# A nanobody against a PTS sugar transporter subunit IIA

The starting design was a 118-residue nanobody modeled against a largely helical face of PTS sugar transporter subunit IIA from Selenomonadaceae. All structures and binding effects here came from computation, not measurement.

Target sequence: MKMIFVANEHLATALQESLAGYFDRPDTAAVDFCYPDHEAGTRRLAKILSEALDRNPAENFLILADTFGSTAYNETSLLLSRTGLSGRAVVVTGMNLPMAIKYYGLKDAVSLGYLHELQEDAAKESYAG

Starting design: QVQLVESGGGLVQPGGSLRLSCVASGFTSNFYTMNWFRQAPGKEREFVAGVNSFFGDTYYADSVKGRFTVSRDDAKNTVYLQMNSLKPEDTGVYYCKRIGGKGGSDLWGQGTQVTVSS

A model of the two together, with the target as the first chain:
């Protein structure tokens, strides 16, 4: 499946670059929703989704979002709804590097449902002292 | 040349144990995810267990949780799958798949047969 980072400002690109330190040229995309032109972020995400479906019409999407309720999260959720992709995507909030590493290593091995359940465990690890 | 080789499969009675090995060669990085899969006759391949080398985290399918354990020996470039309390439904060909690491694509092993029957 296609893994995409979405976040306000520059966090999505930063996390994507951090992941590339662990996997050779990871097949991911990143969309930064930068003030004041959030619509540019939505257009970039729509293009990424469209291009992925052109390559594989049966593609599924794993989307890691910065925070529940962020502009990036809300625009992503709306776009998925309007394009009819909500049933073929999982949006996981509270993204961090351990979560990105786990999801990237598993995204082609397990179901979308398994990845969603795994999100809760990865969020707990981000709080471990 | 990069390669993954599974071994340790065999015939075992229900309740028995086996230890599978996945030996990696030709890789230049110790950063990876190694996933174990199995395929029963007439079924699709399914995820069994995995480990990531960076955090040492392990993951298990619900059907094997508590019975199977993944471990690593990086000095030997080997990932193990310890299978305890084996059941007939664990029968299948077991594959390892390596993901990640600089200088390598995703790679599959050739598989090793596990048969659990009375």
């Amino acid at each position: 499946m296609k893994m995409i980072f979405v976040a306000n400002e520059h966090l999505a690109t930063a996390l994507q670059e951090s992941l590339a330190g662990y996997f050779d040229r990871p097949d991911t995309a990143a969309v930064d929703f930068c003030y004041p032109d959030h619509e540019a972020g939505t257009r970039r995400l729509a293009k990424i989704l469209s291009e992925a479906l052109d390559r594989n019409p049966a593609e599924n999407f794993l989307i890691l979002a910065d925070t529940f309720g962020s502009t990036a999260y809300n625009e992503t959720s709306l776009l998925l709804s309007r394009t009819g992709l909500s049933g073929r995507a999982v949006v996981v909030t509270g993204m961090n590097l351990p979560m990105a590493i786990k999801y990237y290593g598993l995204k082609d091995a397990v179901s979308l449902g398994y990845l969603h359940e795994l999100q809760e465990d990865a969020a707990k690890e981000s709080y471990a002292g | 040349q990069v390669q993954l080789v599974e071994s340790g499969g065999g015939l075992v009675q229900p309740g028995g144990s086996l230890r599978l090995s996945c030996v990696a060669s030709g890789f230049t990085s110790n950063f990876y995810t190694m996933n174990w899969f199995r395929q029963a006759p007439g079924k699709e391949r399914e995820f069994v267990a995995g480990v990531n080398s960076f955090f040492g985290d392990t993951y298990y399918a619900d059907s094997v949780k508590g019975r199977f354990t993944v471990s690593r020996d990086d000095a030997k470039n080997t990932v193990y799958l310890q299978m305890n309390s084996l059941k007939p439904e664990d029968t299948g060909v077991y594959y390892c798949k390596r993901i990640g690491g600089k200088g390598g694509s995703d790679l599959w092993g050739q598989g090793t047969q596990v048969t659990v029957s009375s």

Numbering is sequential along each chain, not an antibody scheme. In CDR1, F31 lay against target Y22, while T33 touched target G105 and N35 hydrogen-bonded to its backbone. CDR2 set F54 against target Y22 and I101, F55 against P98, and Y59 against K102 and L106. In CDR3, I99 met target F23 and G105, and the G103 backbone hydrogen-bonded to target D24 in a loop. Framework F37 and F47 together covered target L106, A109 and V110, and the Y60 backbone bonded to target Y114.

## 1. G101N/G103R

The modeling suggested that G101N/G103R greatly loosened binding relative to the start. Binder G101 had grazed target Y22, F23 and D24, and G103 had bonded to D24; the variant had no reliable placement. Crowding or lost flexibility in CDR3 could explain this, but neither change was tested alone. Both were dropped.

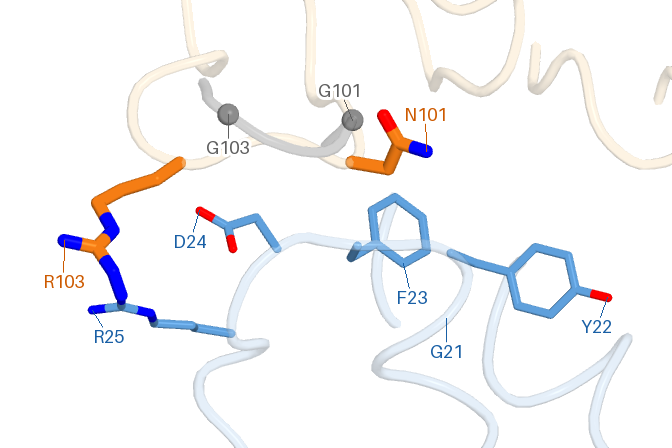
G101N/G103R beside target G21 through R25, with old side chains in gray, new ones in orange and target residues in blue. Dashes in these pictures mark polar contacts in a single prediction; the text follows the consensus of the predictions, so the two can differ.

## 2. F54L/T58I

The binder was modified through F54L/T58I, and its predicted affinity held about steady. Leucine kept the contact with target Y22 but lost I101, while neither residue at binder position 58 consistently touched the target. A new backbone hydrogen bond between binder G101 and target Y22 may have offset the loss. The start remained the running best.

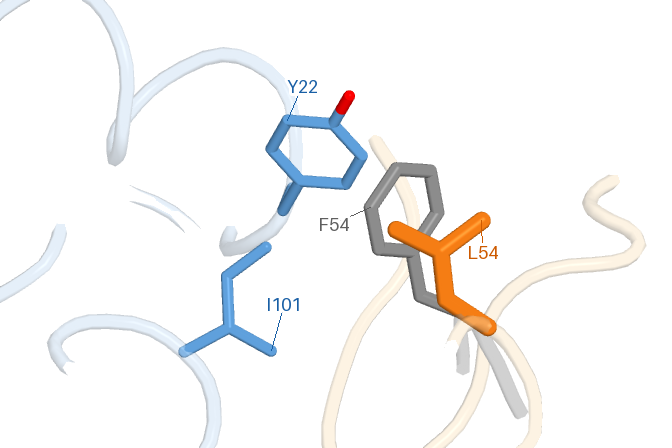
F54L beside target Y22 and I101.

## 3. T33V/G101K

The T33V/G101K variant was predicted to bind more strongly, and became the running best. Valine, with a methyl in place of threonine's hydroxyl, kept target G105 and added F23, a natural partner for a nonpolar group. K101 lay along target G21, Y22 and F23 and hydrogen-bonded to the A20 backbone, where glycine had offered little. The backbone of binder K102 also bonded to target D24, although binder F31 left target Y22. Either change could account for the gain.

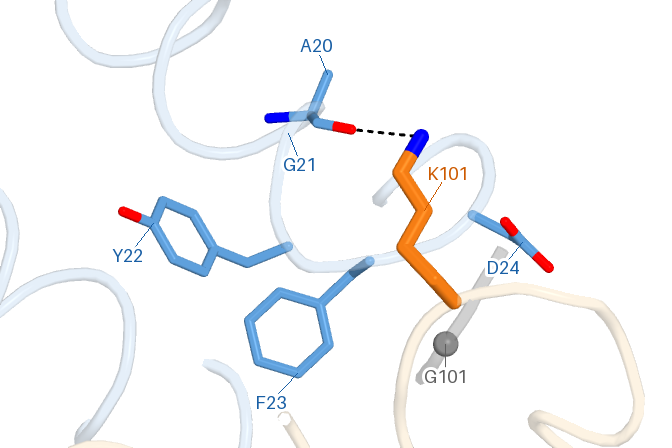
G101K beside target A20 through D24.

## 4. F54Y

The modeled complex suggested that F54Y left binding about where the running best had it. The tyrosine hydrogen-bonded to target Y22 and stayed against I101, but gave up F23. Binder F31 regained target Y22 while I99 lost target G105. These trades apparently canceled, and the change was not kept.

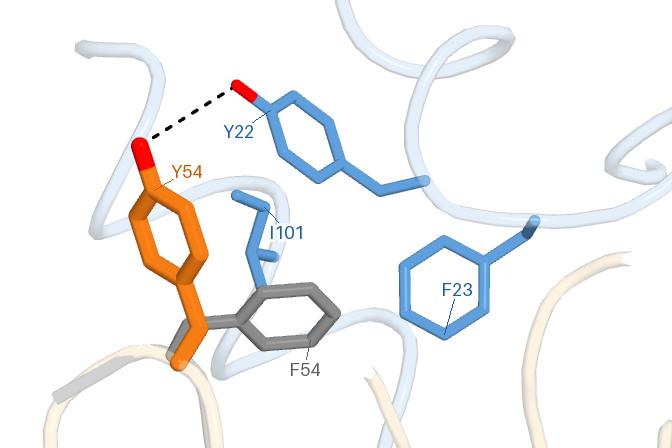
F54Y beside target Y22, F23 and I101.

## 5. F31M/G103P

With F31M/G103P, predicted affinity rose, and both changes were carried forward. Neither residue at binder position 31 made a lasting contact. Proline, which has no backbone NH, rested against target D24 where glycine had hydrogen-bonded, and the nanobody shifted. Framework F37 gained target L106 and V110, and E46 gained target Y114; in exchange, V33 lost its packing with target F23 and G105, and N35 its bond to G105. Fuller framework contact may have outweighed the CDR1 losses.

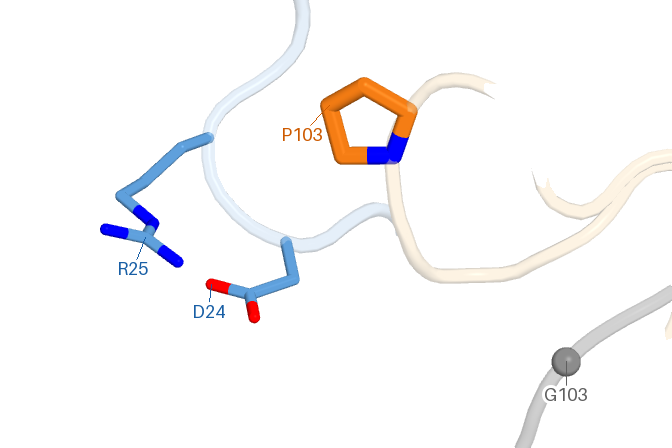
G103P beside target D24 and R25, with the old binder superposed on the new pose.

## 6. Y59E/I99N

The Y59E/I99N variant was expected to bind far less strongly and was discarded. Binder Y59 had rested on target K102, and I99 on target F23, Y104 and G105; afterward no dependable complex emerged. Asparagine plausibly suited those aromatic neighbors poorly, though losing the tyrosine may also have mattered.

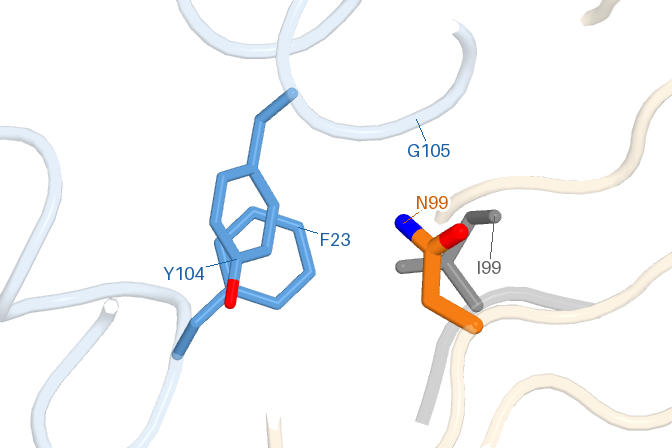
I99N beside target F23, Y104 and G105, with the variant superposed on the earlier pose.

## 7. F54L/I99E

Modeling indicated that F54L/I99E bound far more loosely than the running best, which stood. Binder F54 had touched target Y22, but the variant could not be placed with confidence. Since F54L had been tolerated in an earlier background, suspicion fell more on glutamate, whose charge would be costly to bury against target F23 and Y104.

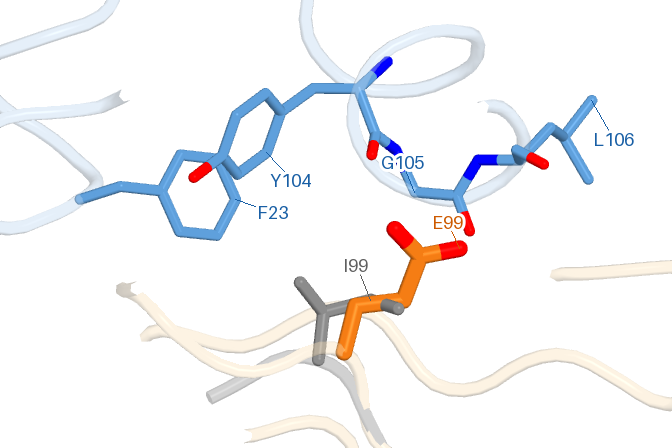
I99E beside target F23, Y104, G105 and L106, with the variant superposed on the earlier pose.

## 8. F55E/I99L

The changes were F55E/I99L, and computed affinity fell steeply, so neither was kept. No convincing binding mode remained. F55 had covered target Y22, L97 and I101, a hydrophobic patch unlikely to welcome a carboxylate. Leucine kept binder position 99 nonpolar, but its different branching could have contributed.

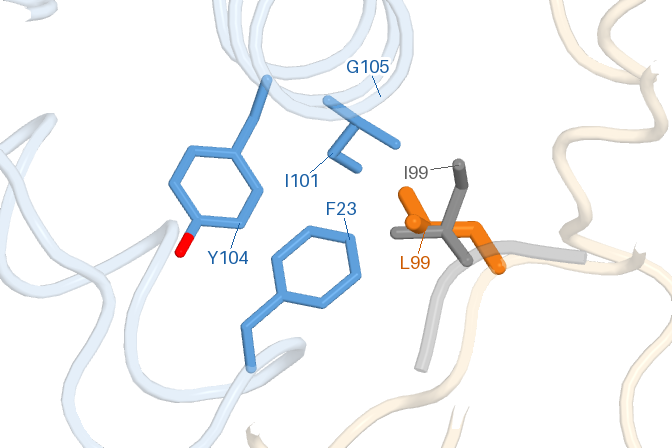
I99L beside target F23, I101, Y104 and G105.

## 9. F54P/D57G

The F54P/D57G variant was predicted to bind much more weakly and was set aside. F54 had leaned on target Y22 and D57 had brushed target P98; the new placement was uncertain. Introducing proline and glycine together may have reshaped CDR2.

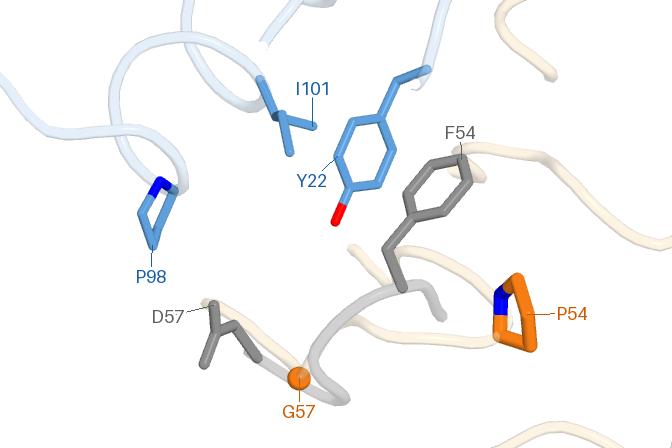
F54P/D57G beside target Y22, P98 and I101.

## 10. F54L/K101R

The model suggested that F54L/K101R loosened binding severely, leaving the running best in place. Binder F54 had contacted target Y22, and K101 had shared a backbone hydrogen bond with target D24; the variant had no trustworthy pose. Arginine preserves the charge and F54L had once been tolerated, so the contacts offered no clear explanation.

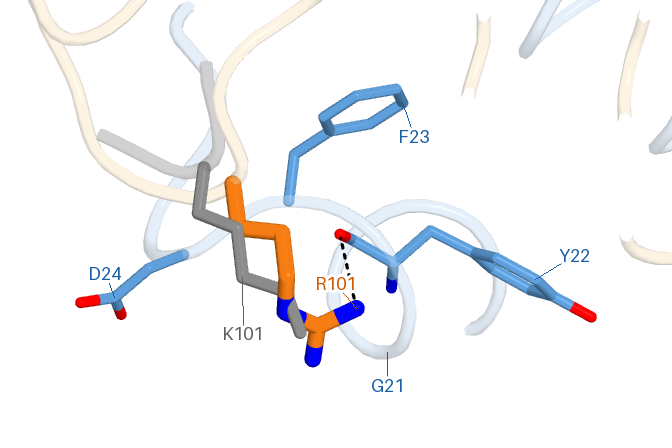
K101R beside target G21 through D24.

## 11. F55S

The binder was altered by F55S alone, and its predicted affinity dropped sharply. With a small polar residue replacing the ring against target Y22, L97 and I101, no secure pose was found. This pointed to a need for hydrophobic surface there, and F55 stayed.

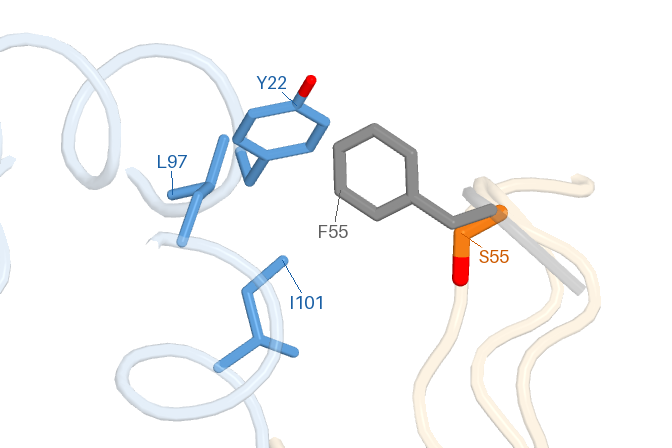
F55S beside target Y22, L97 and I101, with the variant superposed on the earlier pose.

## 12. F55W

The F55W variant was computed to bind far less strongly and was not adopted. Tryptophan retained target Y22, L97 and I101 and added P98, while binder N52 lost target I101. The contacts alone hardly explained so large a decline; perhaps the bulky indole fitted awkwardly.

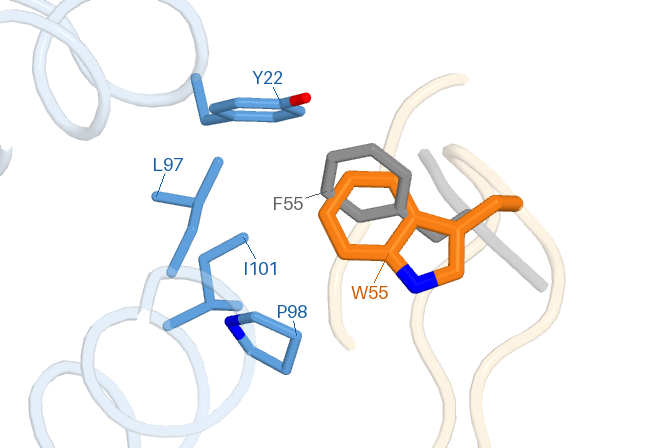
F55W beside target Y22, L97, P98 and I101.

## 13. P103G

The modeled complex suggested that P103G loosened binding versus the running best, so proline was retained. Glycine recovered its hydrogen bond to target D24, and the earlier shift reversed: binder V33 and N35 regained their contacts, while F37 lost target L106 and V110 and E46 lost target Y114. Because M31 was unchanged, this tied the shift and a predicted benefit to proline.

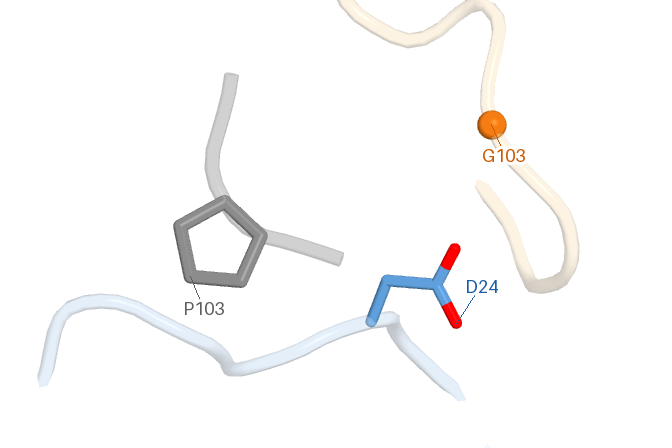
P103G beside target D24, with the old binder superposed on the new pose.

## 14. I99A/K101L

With I99A/K101L, predicted affinity fell a long way, and the pair was dropped. Alanine only skimmed target F23 and G105 and no longer reached Y104. L101 kept the backbone bond to target D24 but removed a positive charge near that acid. Either loss could have mattered, and a new hydrogen bond from binder K97 to the target G105 backbone did not compensate.

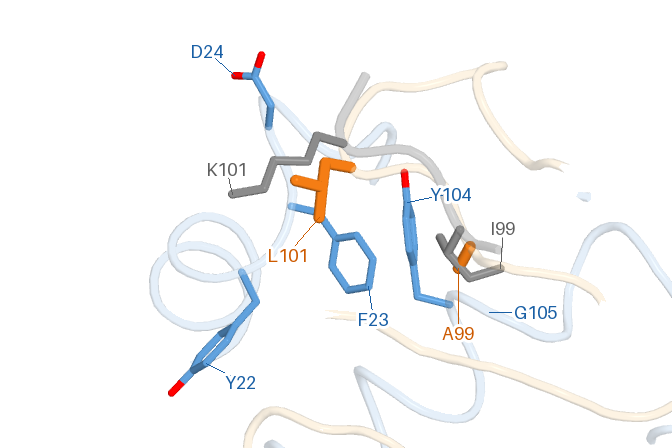
I99A/K101L beside target Y22, F23, D24, Y104 and G105.

## 15. V33L/D57V

The V33L/D57V variant was expected to bind much less strongly, and the running best stood. V33 had only lightly touched target F23 and I101, as had D57 target P98, yet the variant could not be reliably positioned. Crowding by leucine or a disturbed CDR2 was possible, but such slight contacts did not settle it.

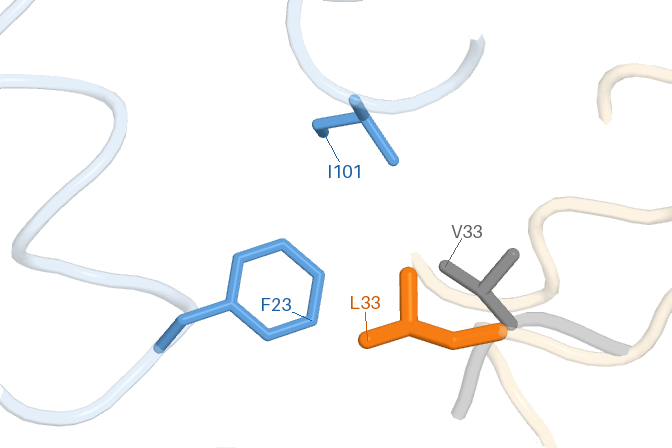
V33L beside target F23 and I101, with the variant superposed on the earlier pose.

## 16. F55L

The modeled complex suggested that F55L tightened binding, making this design the running best. Leucine gave up target Y22, kept L97 and I101, and added P98. Meanwhile binder K101 gained a hydrogen bond to the target G21 backbone and a salt bridge to D24. Taken with serine, tryptophan and the paired glutamate change, this implied that the helical patch preferred a hydrophobic side chain of moderate size.

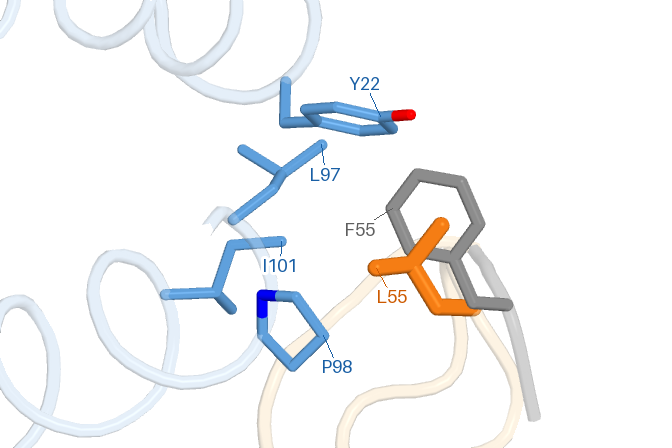
F55L beside target Y22, L97, P98 and I101.

## What this target wants from a binder

The best design overall carried F31M/T33V/F55L/G101K/G103P. It had a confidently modeled interface and was predicted to bind far better than the start.

Final design: QVQLVESGGGLVQPGGSLRLSCVASGFTSNMYVMNWFRQAPGKEREFVAGVNSFLGDTYYADSVKGRFTVSRDDAKNTVYLQMNSLKPEDTGVYYCKRIGKKPGSDLWGQGTQVTVSS

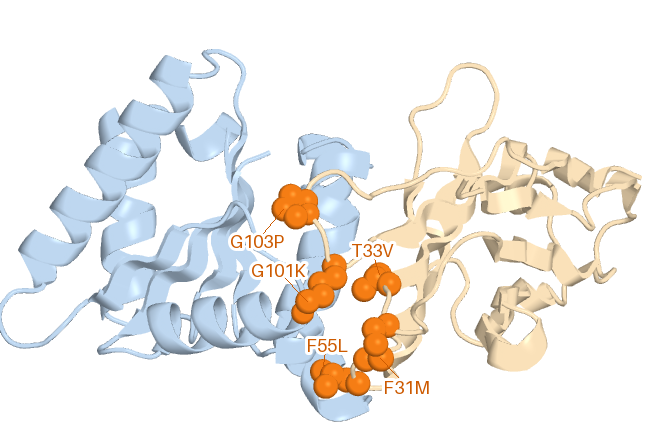
The final complex, with the target in pale blue, the binder in pale orange and side chains differing from the start as orange spheres.

The predictions favored leucine at binder position 55 against target L97, P98 and I101, and isoleucine at 99 against target F23, Y104 and G105, although 99 was never changed alone. Along the target's D24 loop they favored proline at 103 and, less certainly, lysine at 101. Position 54 tolerated phenylalanine, tyrosine or, in an early background, leucine against target Y22. V33 and M31 were carried along without evidence of their separate worth.

The favored pose also used the framework: F37, F47 and W108 together covered target L106, A109, V110 and Y114, with hydrogen bonds from E44 to target S111 and from R45 to the target A109 backbone. The predictions argued against small polar or oversized residues at 55 and, from paired changes only, against polar or shortened residues at 99 and proline with glycine in CDR2. Overall they favored well-sized hydrophobic side chains, with a proline in CDR3 that seated the framework more fully on the target.